The target was a putative nucleotidyltransferase from Methanomicrobiales.

Target sequence: MVDAKVLEAVNYFSKIIRESGIHIDSIILFGSSSTGLTRPGSDIDLAIISDDFAGRDIFDRALLTRDAELNTIKKFRVPLDIVTLTTEELADTASPIAGTLRNGIALLPTSSV

Starting minibinder: EKRYEKLSPEQEKIASSAWEIVKKRAAENGEKEVTVEVLKNNMRYVAKFIRTPILARIVFLYLDERKVLQ

Modelled complex:
Amino acid sequence: MVDAKVLEAVNYFSKIIRESGIHIDSIILFGSSSTGLTRPGSDIDLAIISDDFAGRDIFDRALLTRDAELNTIKKFRVPLDIVTLTTEELADTASPIAGTLRNGIALLPTSSV
Amino acid sequence: EKRYEKLSPEQEKIASSAWEIVKKRAAENGEKEVTVEVLKNNMRYVAKFIRTPILARIVFLYLDERKVLQ
Repeated sequence: MVDAKVLEAVNYFSKIIRESGIHIDSIILFGSSSTGLTRPGSDIDLAIISDDFAGRDIFDRALLTRDAELNTIKKFRVPLDIVTLTTEELADTASPIAGTLRNGIALLPTSSV
Repeated sequence: EKRYEKLSPEQEKIASSAWEIVKKRAAENGEKEVTVEVLKNNMRYVAKFIRTPILARIVFLYLDERKVLQ
């Protein structure tokens, strides 16, 4: 069971990303947020899956997602740990991060008005 | 920008080591300043001790902010 505040933060983050023109294929919660054992002050561990990241290295992806990260941290007062992948990278069986995400919770961002 | 002002002591040590390497590489290549592109292009020289994508993102964004303050 995912904490409602975590879901609100993820939806807010996703809204800003989509408003910047990036299509989100999926979001995966991992770490403590995926087990429903979140505590005040716990990091939210997110994987953002988007094929719009293809052809961009992780540092370009960091610049593309930085404003969404900062604004979400400010609004919800929770730290975020973010990884960025394409669908091909997520499917890579040799990838250690893809293996970690196998135990996460896949979410679809919900649009809000 | 509060997140990138407060790293753990371990993260700060990694970031400081990365910054010294990037600065040294930039100077050797004749760069007068470390732009975001210079930083990006030199991150591969510190990737060996920055082992996770999460840490790589954190260090990169921290250094990008710090270089503006110098």

All structures and binding effects described here were computed, and none was measured.

## Candidate 1: A56->Y

Binding after A56->Y was predicted to be far weaker than that of the starting design. The alanine, in binder helix 3, had sat against target F59, and with tyrosine there the complex could no longer be modelled reliably. Most likely a space that suited a methyl group could not take a phenol ring. The starting design remained the current lead.

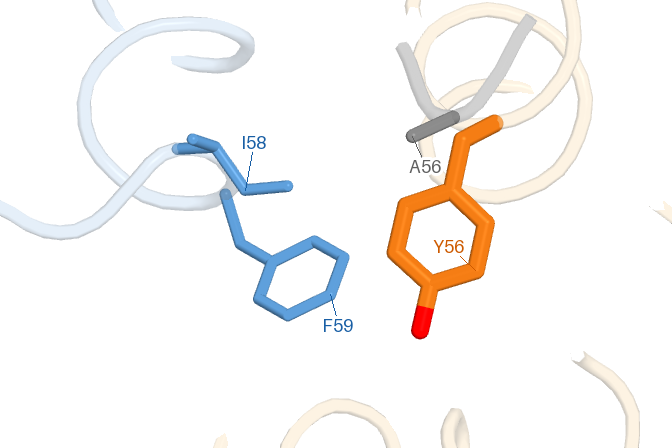
A56->Y beside target I58 and F59, with the old side chain in gray, the new one in orange and target residues in blue. Each close-up shows one of several predicted models, with close polar atoms joined by dashes; some don't hold up in repeat predictions, and the text doesn't count them.

## Candidate 2: K40->A

All told, the K40->A variant was expected to bind much more weakly than the current lead, and it was dropped. From helix 2, the lysine had leaned on target F59 and D60 and formed a salt bridge with the latter. Alanine left no convincing binding mode, plausibly because it removed both the charge and the long aliphatic stem.

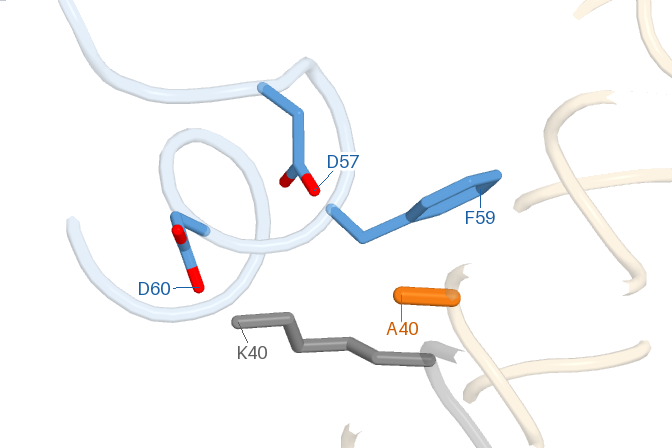
K40->A overlaid on the earlier pose, near target D57, F59 and D60.

## Candidate 3: E5->F

Against the target, the E5->F form was predicted to perform better than the current lead, and it took over. The glutamate, in the binder's N-terminal loop, had no consistent partner, whereas phenylalanine lay across target R66, E69, L70 and I73. Covering the nonpolar parts of that helix face probably supplied the gain. The binder also shifted: its Y4 reached target K74, its P53 met target I58, and its I54 left target D81.

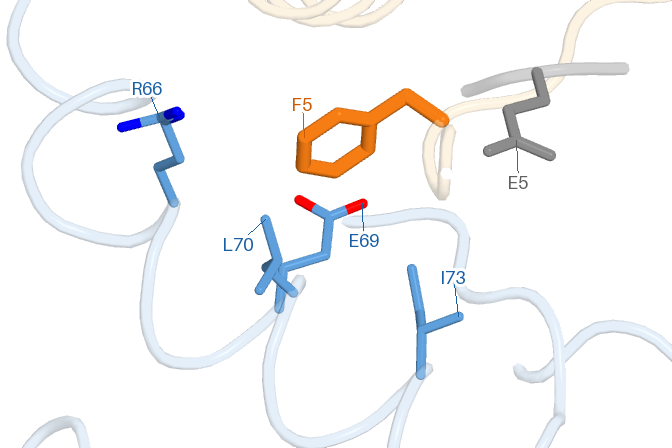
E5->F with target R66, E69, L70 and I73, the old binder overlaid on the new pose.

## Candidate 4: F60->M

The computed verdict on F60->M was a probable impairment, and a large one. This helix 3 ring had nestled among target F59, A62 and L63, and the methionine variant gave no dependable complex. Hydrophobicity alone seemed insufficient here, with the flat, rigid ring likely fitting better than a flexible thioether. Phenylalanine stayed.

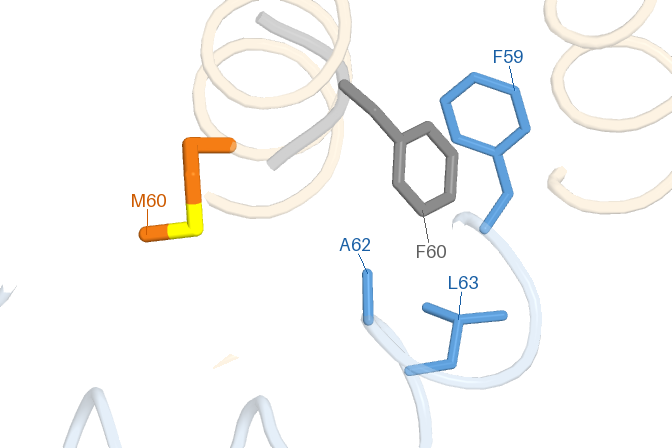
F60->M overlaid on the earlier pose, with target F59, A62 and L63.

## Candidate 5: V36->I

V36->I was predicted to leave the binder about as potent at binding as the current lead. Either side chain reached from helix 2 to target L63, so the extra carbon found no new partner. Binder P53 lost touch with target I58 at no evident net cost. Valine was retained.

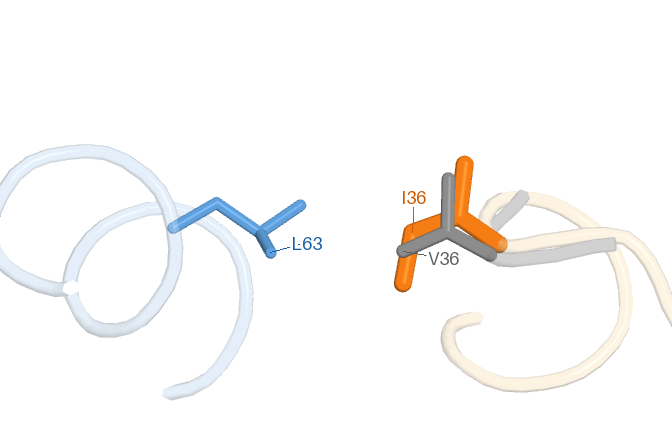
V36->I next to target L63.

## Candidate 6: I58->R

After I58->R, the modelled affinity for the target was higher. The binder's isoleucine, in helix 3, had made no lasting contact across the interface, but arginine formed salt bridges with target D43 and D81. Its length and positive charge apparently let it use an acidic patch that isoleucine could not. The current lead now carried E5->F + I58->R.

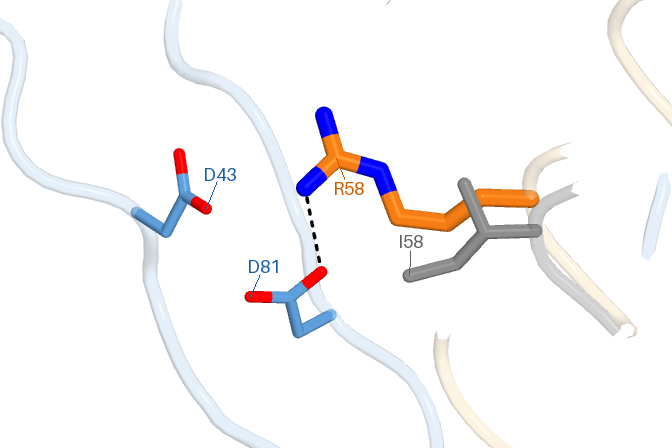
I58->R with target D43 and D81.

## Candidate 7: A47->S

Binding after A47->S was computed to be stronger, and the mutation was carried forward. Alanine in helix 2 had only grazed target F59, while the slightly larger serine settled against it. One turn away, binder R44 also gained contact with target F59 and a salt bridge to target D60. The benefit may therefore have come partly from better seating of this stretch of helix.

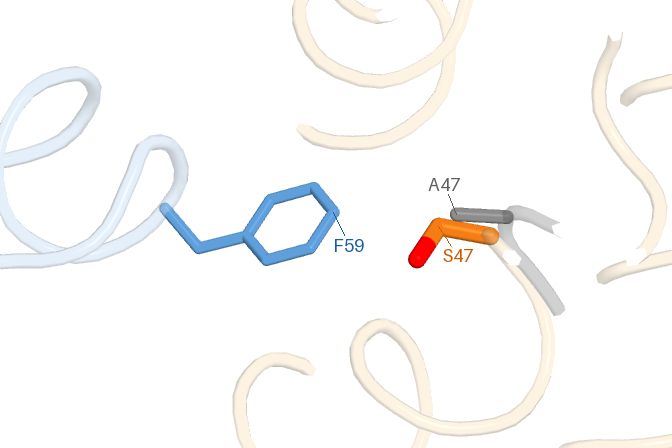
A47->S beside target F59.

## Candidate 8: F5->A

Overall, the F5->A variant was predicted to bind far more weakly than the current lead. Alanine kept none of the ring's contacts with target R66, E69, L70 and I73. Binder Y4 traded target I73 and K74 for E69, and binder R44 came off target F59. This suggested that phenylalanine, which was kept, both covered the target helix and steadied the surrounding loop.

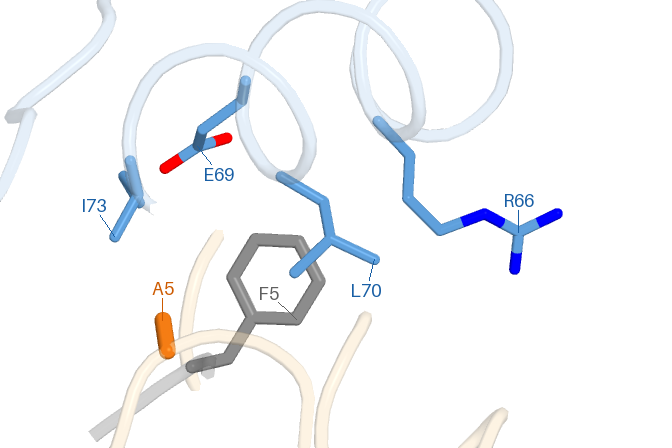
F5->A facing target R66, E69, L70 and I73.

## Candidate 9: R57->N

In the predictions, the R57->N form performed far worse than the current lead and was set aside. From helix 3, arginine had lain against target A62 and I82, hydrogen-bonded to T65 and paired with the charge of E69. With asparagine the binder could not be placed with confidence. A short, neutral amide presumably could neither span that distance nor replace the salt bridge.

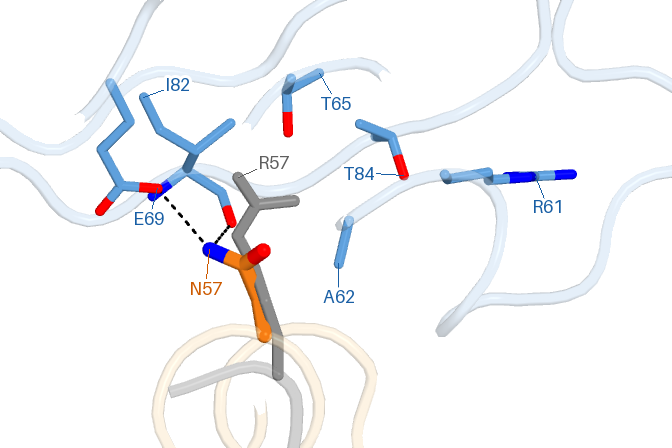
R57->N among target R61, A62, T65, E69, I82 and T84.

## Candidate 10: L61->R

For L61->R, the prediction was a probable severe impairment. The helix 3 leucine had rested on target A62 and R66, and no trustworthy arrangement emerged once it was replaced. Arginine would have put a bulky positive group into a nonpolar contact beside the target's own arginine, a likely source of crowding and repulsion. Leucine stayed.

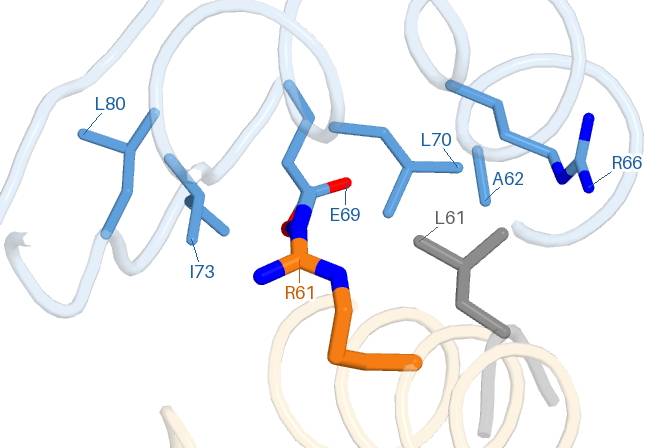
L61->R near target A62, R66, E69, L70, I73 and L80.

## Candidate 11: V36->I

Tried again, now with binder R58 and S47 present, V36->I was expected to make the binder roughly as potent at binding as the current lead. Isoleucine met target L63 just as valine did, and no other contacts changed. The added bulk seemed immaterial in either background, and it was not adopted.

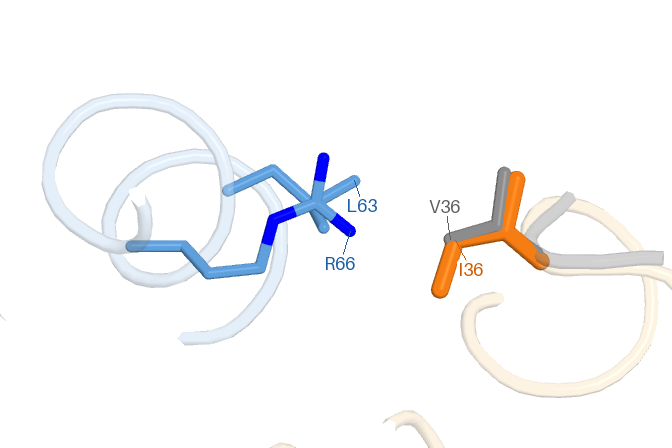
V36->I with target L63 and R66.

## Candidate 12: F5->Y

After F5->Y, the predicted affinity was lower, though the penalty was smaller than with alanine. Tyrosine held on to target E69 and L70 but lost R66 and I73. Its hydroxyl, needing room and a polar partner, may have kept the ring from lying as snugly on the helix. The current lead kept phenylalanine.

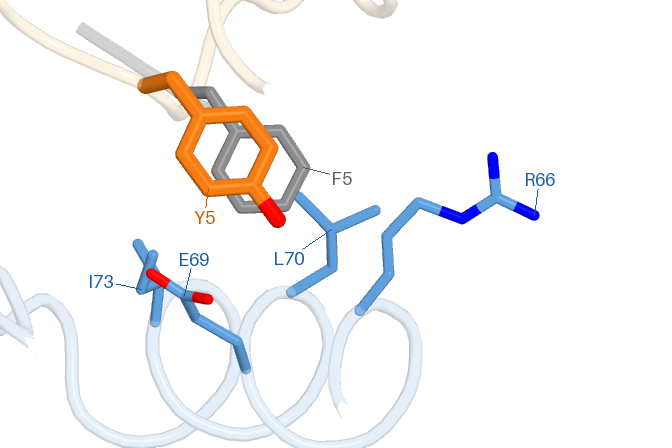
F5->Y alongside target R66, E69, L70 and I73.

## Candidate 13: D64->L

Binding after D64->L was modelled as stronger, making this candidate the current lead. The helix 3 aspartate had formed a salt bridge with target R66, whereas leucine merely brushed target L63 and R66, so the contacts did not explain the gain. Leucine's greater helix propensity or a lower cost of shedding water may have contributed.

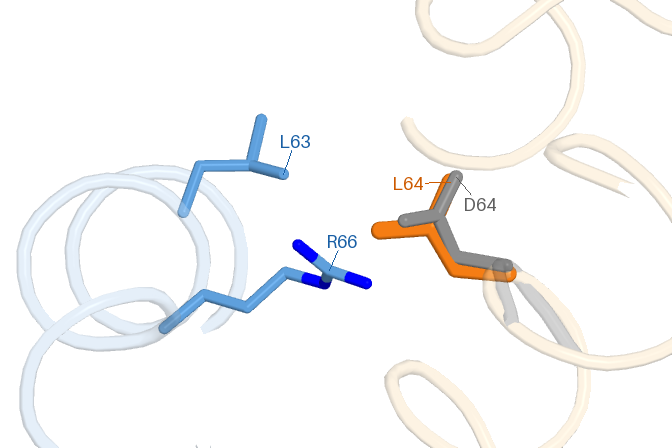
D64->L near target L63 and R66.

## Candidate 14: R58->K

On balance, the R58->K variant was predicted to bind much like the current lead. Lysine preserved the salt bridge from helix 3 to target D81 but gave up the one to D43. Since the uncharged isoleucine had fared worse than arginine, a positive charge within reach of target D81 seemed to be what mattered. Arginine remained.

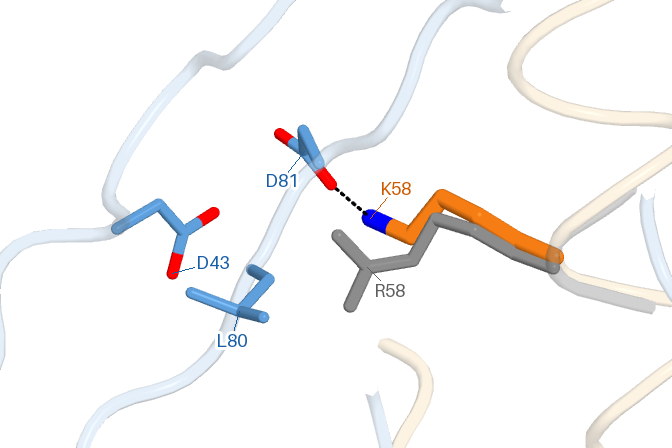
R58->K with target D43, L80 and D81.

## Candidate 15: R51->P

Against the target, the R51->P form was computed to perform about on a par with the current lead and was not taken up. Neither residue engaged the target in any sustained way. Position 51 lay in the binder loop between helices 2 and 3, which apparently tolerated both the lost charge and proline's restricted backbone.

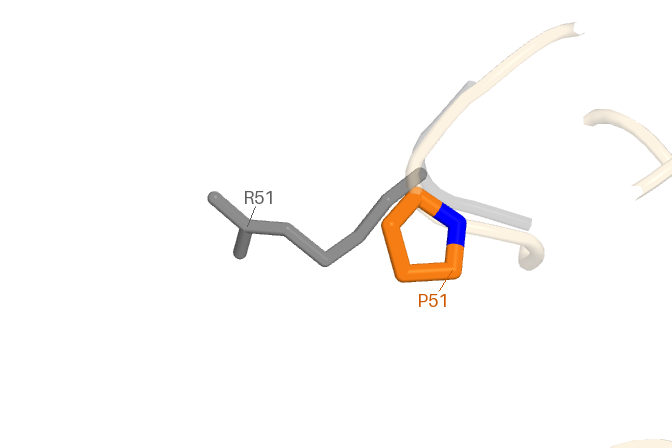
R51->P, with no target residue near enough to be shown.

## Candidate 16: V36->K

V36->K came out of the calculation as a probable wash, leaving the current lead unchanged. Like valine and isoleucine, lysine reached from helix 2 to target L63. Its methylenes probably supplied the nonpolar contact while the amino group stayed in water.

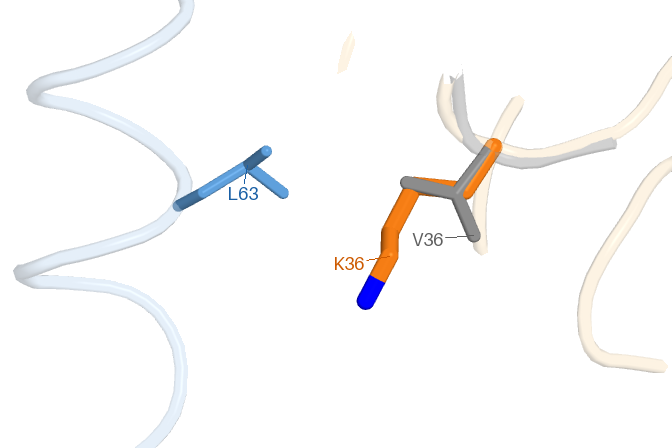
V36->K beside target L63.

## The final design and the target's preferences

The best design overall carried E5->F + A47->S + I58->R + D64->L and ranked far above the start in predicted binding, with a confidently modelled interface.

Final sequence: EKRYFKLSPEQEKIASSAWEIVKKRAAENGEKEVTVEVLKNNMRYVSKFIRTPILARRVFLYLLERKVLQ

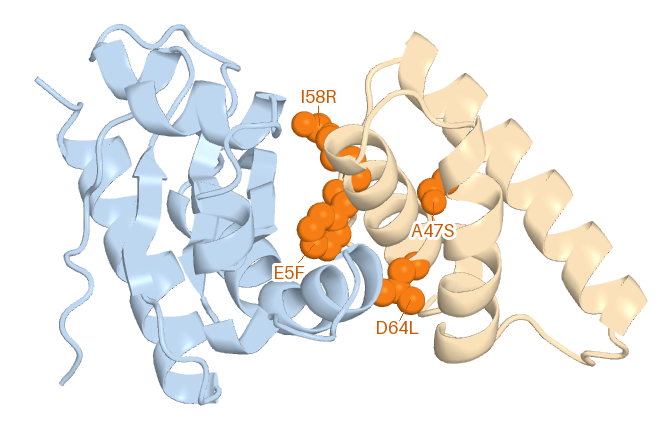
The whole final complex, with the target in pale blue, the binder in pale orange and side chains that differ from the start as orange spheres.

The predictions favored a binder fitted closely around target F59, A62 and L63, with phenylalanine at binder position 60, leucine at 61, a small residue at 56 and serine rather than alanine at 47. Binder M43 also touched this patch but was never varied. Farther along the target helix, the surface around L70 and I73 was best served by phenylalanine at binder position 5, next to Y4.

Around that core they favored long, positive side chains facing the target's acids: binder K40, joined by R44, at target D60; binder R57 at target E69; and arginine or lysine at binder position 58 for target D81. Leucine was preferred to aspartate at binder position 64 despite the lost salt bridge, while positions 36 and 51 tolerated the mutations tried. The binder changes they argued against were a bulky ring at 56, short neutral residues at 40 or 57, methionine at 60, arginine at 61, and removing or hydroxylating the ring at 5.